Target, a TlpA disulfide reductase family protein from Oxalobacteraceae: MTMTLPDSKGQPQKLSQWQGKFLVVNFWATWCAPCVQEMPELSALQNELAAKNIQLLGLGIDSPGNIAEFAEKYKITYPLFAAGMEGTELSRQLGNQAGGLPFTVLIAPDGSLVKSYLGRLKMDELRADITKLTM

Starting nanobody: QVQLQESGGGLVQPGGSLRLSCAASGSVLLFLLMGWYRQAPGKQREQVATIALAGRTNYADSVKGRFTISRDNAKNTVYLQMNSLKPEDTAVYYCNALSLSPSRELESSWGQGTQVTVSS

The predicted pose of the binder on its target:
């Protein structure tokens, strides 16, 4: 019998590409000074996170044009999305009652929120927390 | 593009129960928020229940204690368990999802709706 992969109709579709990954979700904006200061540090950390199968993403409370310009200027390499006002509301539902930025949440592979940070990240703290939570 | 397909609607007597299902298909990076909305004839569409990333739920006051939203990640399906149904729950129920697309955009997707009729 020849080993073959099932055709696309016989396989589960990969509906949510990031489902089951540990997620680092960062809420930010181009007008947010501490956001601007931390995002190049997050971009530098991306390879380390990716090696651990951790998906980093940014939800920008900003226009697509502003986000694209920022990403080019600061060489941000992790995925950024224009979330607008829906991003603000989502951050509130995730525990950001004050609506402050930056706001970062860690989501475990089972979908549970396991840590949140309001304000500029300390990368050594983030790194240590991720190590502890992904053991 | 995410496509949403509702099922489970129908005719039920007051006090009865129904379970709505919303199966998602297509390609998405991440679901941020999924939920159920309803629209009765002559009324505006209203939020019934939502379930967000990390499992946080929210319910309209009119359904609290009677309806429960849940999600089965393995089946990419969201459910609405509707108990103690009343005639005022009669409406077309729509599934909605807010998701991150592979094209780096937020997308709001809607199902075609399923009719729920509560009648003696």
């Amino acid at each position: 019998m020849t080993m073959t992969l099932p055709d696309s109709k016989g396989q589960p579709q990969k509906l949510s590409q990031w489902q089951g990954k540990f997620l680092v979700v960062n809420f930010w904006a181009t007008w947010c000074a501490p956001c601007v200061q931390e995002m190049p540090e997050l971009s530098a950390l991306q390879n380390e996170l990716a090696a651990k199968n951790i998906q980093l993403l940014g939800l920008g409370i900003d226009s697509p044009g502003n986000i694209a310009e920022f990403a080019e200027k600061y060489k941000i390499t992790y995925p950024l999305f224009a979330a607008g006002m829906e991003g603000t509301e989502l951050s509130r539902q995730l525990g950001n009652q004050a609506g402050g930025l930056p706001f970062t949440v860690l989501i475990a592979p089972d979908g549970s929120l396991v840590k949140s940070y309001l304000g500029r990240l300390k990368m050594d703290e983030l790194r240590a927390d991720i190590t502890k939570l992904t053991m | 593009q995410v496509q949403l397909q509702e099922s489970g609607g129908g005719l039920v007597q007051p006090g009865g129960s129904l379970r709505l299902s919303c199966a998602a298909s297509g390609s998405v990076l991440l679901f941020l928020l999924m939920g159920w909305y309803r629209q009765a004839p002559g009324k505006q569409r209203e939020q019934v229940a939502t379930i967000a990333l990390a499992g946080r739920t929210n319910y309209a006051d009119s359904v609290k204690g009677r309806f429960t939203i849940s999600r089965d990640n393995a089946k990419n399906t969201v459910y609405l368990q509707m108990n103690s149904l009343k005639p005022e729950d009669t409406a077309v129920y729509y599934c909605n999802a807010l998701s991150l697309s592979p094209s780096r955009e937020l997308e709001s997707s809607w199902g075609q709706g399923t009719q729920v009729t509560v009648s003696s």

The site includes a target loop around W18, hydrophobic strand residues such as L23 and F81, and a helix carrying L90, Q93 and L94. All three nanobody binding loops, CDR1 to CDR3, reach it. Numbering runs sequentially along each chain, not by an antibody scheme.

All structures and binding changes here are computed, not measured. Each mutant is compared with the parent, the best design so far.

What do L29Y and L30H do in CDR1? L29 hydrogen-bonds through its backbone to target S16 and W18 and rests against Q17, W18 and F81; L30 touches target W18 and L23.

Prediction: The mutant ranks far lower, with no reliable binding pose. Rings bearing polar groups may suit this hydrophobic patch poorly.

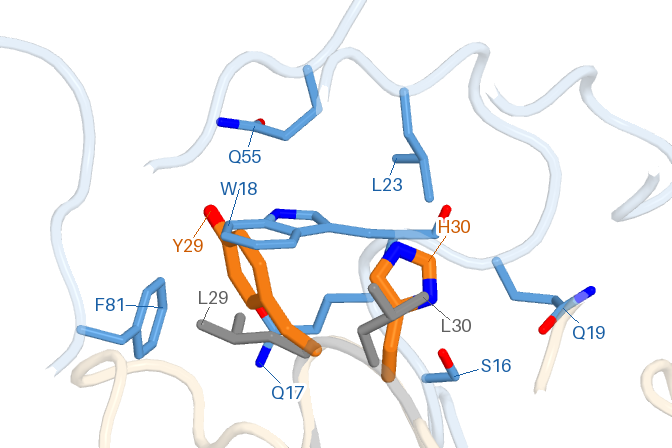
L29Y and L30H on the parent's pose near target W18, L23 and F81, with old side chains gray, new ones orange and target residues blue. Here and below, any dashes link polar atoms that lie close in one sampled model; only those that persist from model to model count as bonds in the text.

How does L29F fare with R56V? L29 lies against target W18 and F81, while R56 in CDR2 hydrogen-bonds to the backbone of target Q93.

Prediction: The pair comes out far behind and cannot be placed confidently. Phenylalanine may crowd the site, and valine's side chain cannot hydrogen-bond.

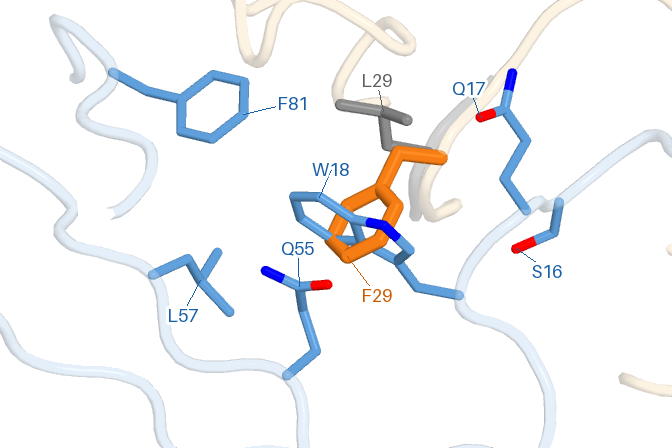
L29F on the parent's pose, beside target W18 and F81.

What follows from V28P and L30I? V28 touches target L15 and S16 and pairs backbones with Q17; L30 meets target W18 and L23.

Prediction: Modelled affinity falls sharply, and the pose is uncertain. Proline lacks a backbone NH and might disrupt the pairing, though isoleucine could also be responsible.

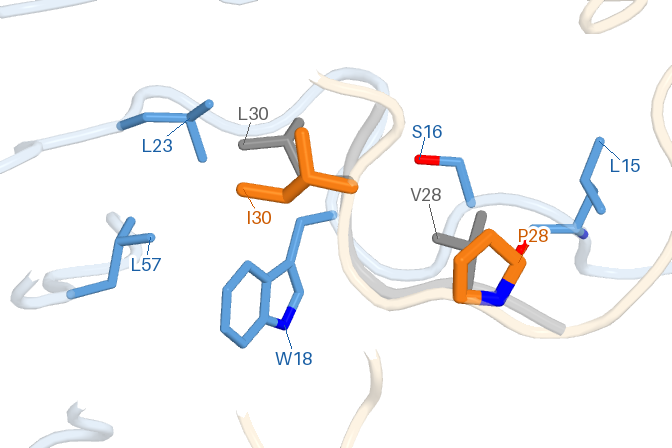
V28P and L30I on the parent's pose, near target L15, W18 and L23.

What about L33V in CDR1 with L98V and P102S in CDR3? L33 grazes target Q93, L98 rests on target E86, and P102 has no lasting contact.

Prediction: This mutant is far inferior by the score. No dependable complex emerges, and these few contacts do not explain so large a loss.

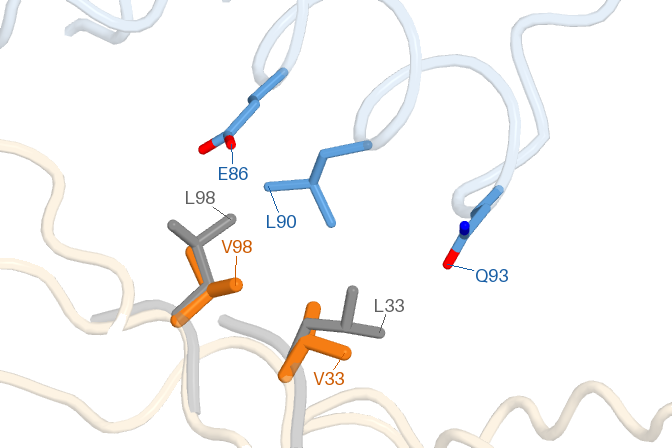
L33V and L98V on the parent's pose, near target E86, L90 and Q93.

How do L30Y, A52N and R56K compare with the parent? L30 contacts target W18 and L23; in CDR2, A52 skims target Q93 and R56 bonds to that glutamine's backbone.

Prediction: Together they rank much lower, without a settled pose. Tyrosine may be too bulky, or lysine may fail to reproduce arginine's hydrogen bond.

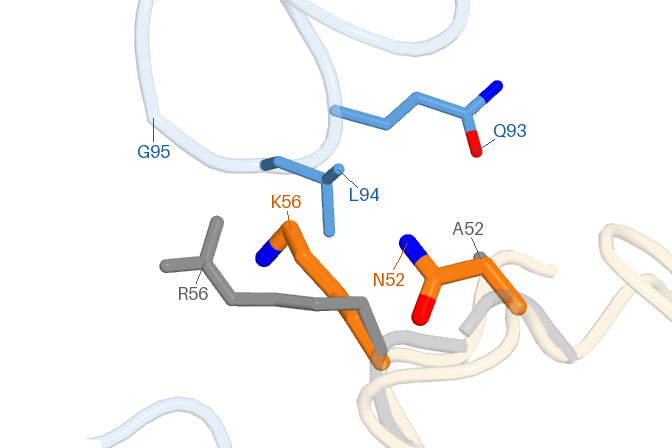
A52N and R56K on the parent's pose, beside target Q93, L94 and G95.

What happens with L29I and L53I? L29 sits against target Q17, W18 and F81, while L53 in CDR2 only brushes target L94 and I107.

Prediction: Computed affinity rises, and this mutant becomes the parent. I29 still contacts target W18 and F81 and adds a backbone hydrogen bond with Q17. I53 settles against target I107. Elsewhere, binder L33 and T50 engage target Q93, while L100 loses target L59. Isoleucine branches close to the backbone and may steady both loops, but neither substitution is tested alone.

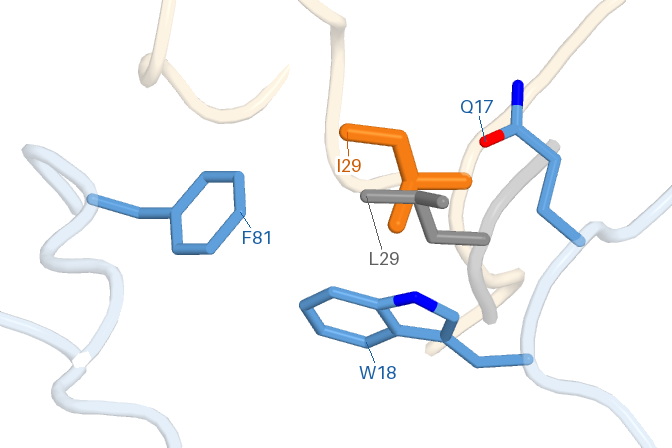
L29I beside target Q17, W18 and F81.

Where do L30V and L98I lead? L30 leans on target W18 and L23, and L98 on target E86.

Prediction: The mutant lands far behind, with no trustworthy pose. Valine may fall short of the patch, and both positions may prefer leucine's shape.

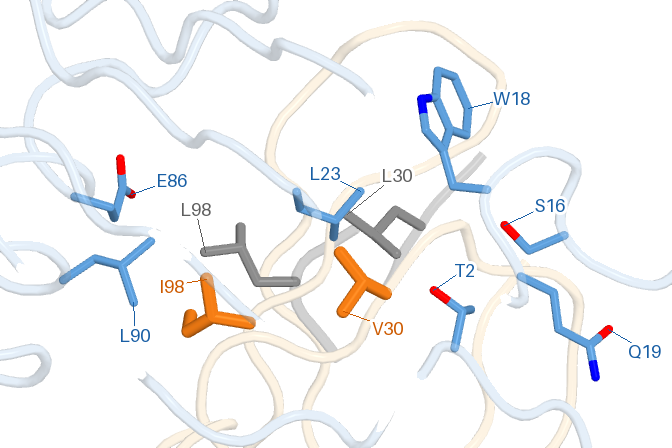
L30V and L98I with target W18, L23, E86 and L90.

What is the effect of L32F and I53T? L32 in CDR1 touches target L90, and I53 touches target I107.

Prediction: The pair is expected to be very harmful, leaving the binding mode unresolved. Phenylalanine may crowd the helix, while threonine offers less hydrophobic surface.

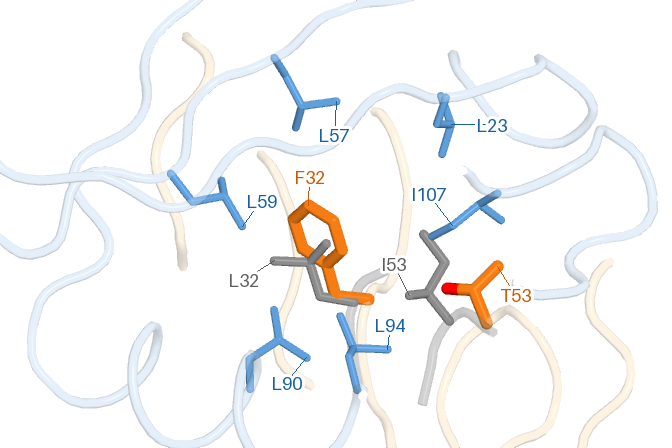
L32F and I53T on the parent's pose, near target L90, L94 and I107.

How do F31L and R56N perform? F31 in CDR1 lies on target L15, and in this parent R56 lies on target L94.

Prediction: The mutant ranks higher, and both substitutions carry forward. N56 contacts target Q93 and L94, whereas L31 only grazes target L15 and S16. Binder V28 and L100 lose contact with target S16 and W18, respectively. A compact amide may suit the helix, though the contacts hardly explain the gain.

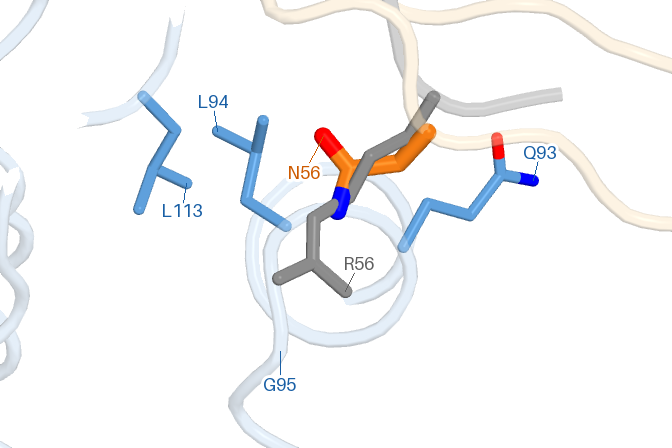
R56N beside target Q93, L94, G95 and L113.

What comes of I29F, L30F and A54G? I29 bonds along target S16 to W18 and touches F81, L30 meets target W18 and L23, and A54 in CDR2 rests on target L113.

Prediction: The trio is inferior by the score. The pose shifts: F29 touches target S16 and Q19, and binder positions 28 and 29 lose their backbone hydrogen bonds. F30 adds target L15, and G54 bonds to target G111. The larger rings probably push CDR1 out of register.

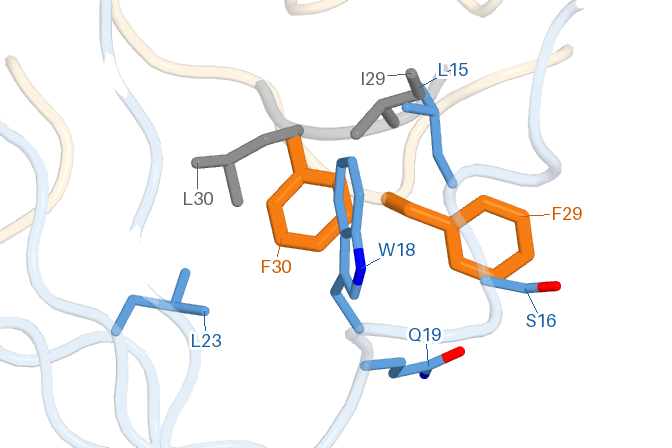
I29F and L30F near target S16, W18 and Q19, with the parent laid onto the new pose.

What do A52V, A54G and L106S bring? A52 skims target L94, and A54 touches target L113. L106 in CDR3 contacts target A83 and E86 and pairs backbones with A82.

Prediction: This mutant comes out ahead and is the new parent. V52 nestles against target L90, Q93 and L94, and G54 forms backbone hydrogen bonds with target G111 and L113. S106 keeps the backbone pairing and hydrogen-bonds to target E86. Binder V28, N73 and L100 also gain contacts. Plausibly, valine fills a gap, glycine lets the backbones approach and serine suits the carboxylate, but their shares are unknown.

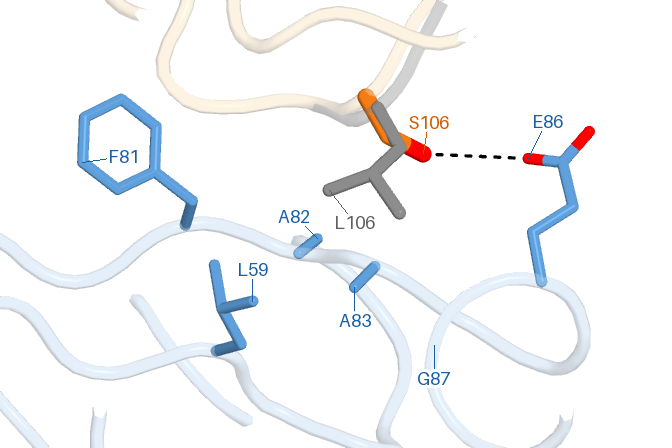
L106S among target F81, A82, A83 and E86.

What if I53R, G54R and E105D come together? I53 touches target I107, G54 bonds to target G111 and L113, and E105 in CDR3 meets target P64.

Prediction: Modelled affinity falls steeply, with no convincing pose. Two long, charged arginines probably fit badly against this close, hydrophobic surface; the shorter aspartate may contribute.

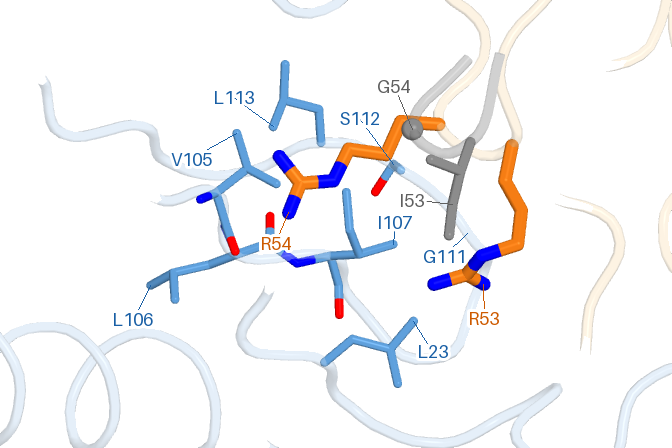
I53R and G54R on the parent's pose, near target I107, G111 and L113.

How about I29V with G54E? I29 rests on target W18 and F81, and G54 pairs with the target backbone at G111 and L113.

Prediction: The mutant ranks far below the parent, its placement uncertain. Valine may underfill the patch, and glutamate may obstruct the backbone pairing.

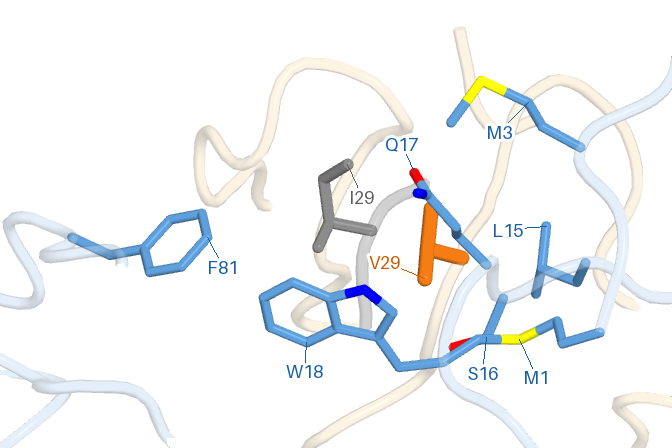
I29V on the parent's pose, beside target S16, W18 and F81.

What changes with V28I and L33F? V28 touches target L15 and S16 and shares backbone hydrogen bonds with L15 and Q17; L33 brushes target Q93.

Prediction: The pair comes out behind. I28 loses target L15, F33 finds no steady partner, and binder I29 leaves target F81. New contacts from binder L32, N58 and N73 apparently cannot offset the loosened CDR1.

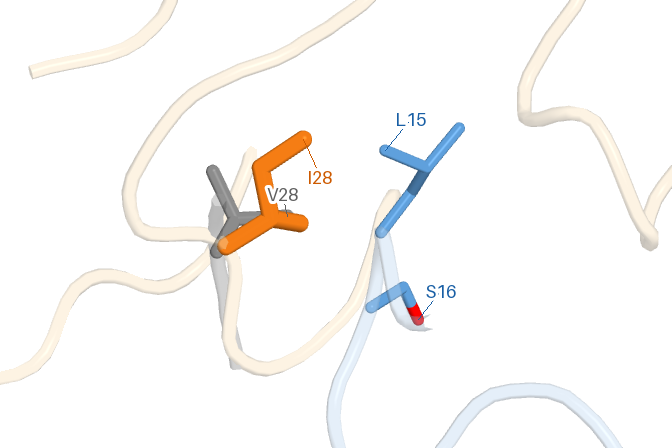
V28I beside target L15 and S16.

What results from L31N, I53M and L100F? L31 grazes target L15 and S16, I53 meets target I107, and L100 in CDR3 lies against target L59 and F81.

Prediction: The combination is expected to be strongly harmful, and no firm pose emerges. Flexible methionine or bulky phenylalanine may spoil the fit, though asparagine cannot be excluded.

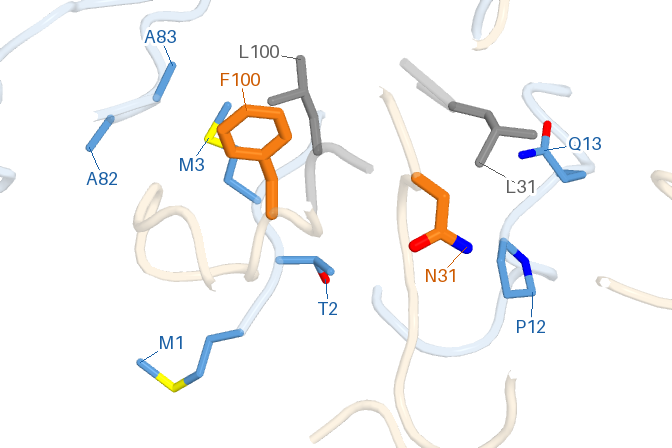
L31N and L100F with target P12, Q13, A82 and A83.

The best design ranks far above the start and carries L29I, F31L, A52V, L53I, A54G, R56N and L106S: QVQLQESGGGLVQPGGSLRLSCAASGSVILLLLMGWYRQAPGKQREQVATIVIGGNTNYADSVKGRFTISRDNAKNTVYLQMNSLKPEDTAVYYCNALSLSPSRESESSWGQGTQVTVSS

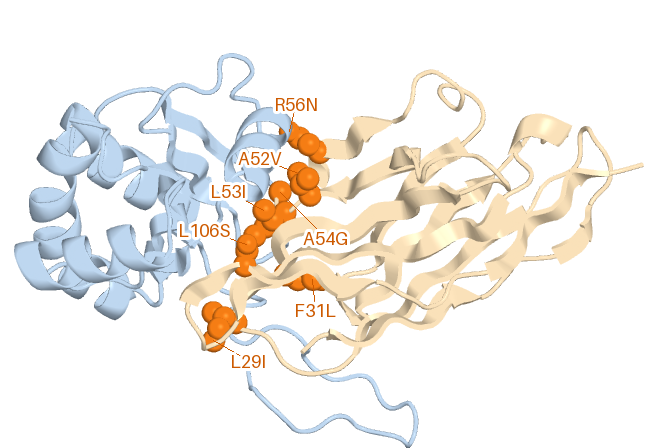
The final complex, target pale blue and binder pale orange, with substituted side chains as orange spheres.

For this target, the predictions favor backbone pairing supported by modest aliphatic side chains. In CDR1, that means V28 and I29 along target L15 to W18, L30 against target W18 and L23, and L32 on target L90. In CDR2, they favor V52 on the helix, I53 on target I107, glycine at 54, and small polar T50 and N56 bonding to target Q93. CDR3 keeps L98 and L100 for packing, pairs R104 and S106 with the backbone of target A82, and offers a hydroxyl to target E86.

The predictions disfavor mutants with aromatic rings at binder positions 29 or 30, any tested replacement of L30, polar residues at 53 or charged ones at 54. Because every mutant combines substitutions, these preferences remain inferences.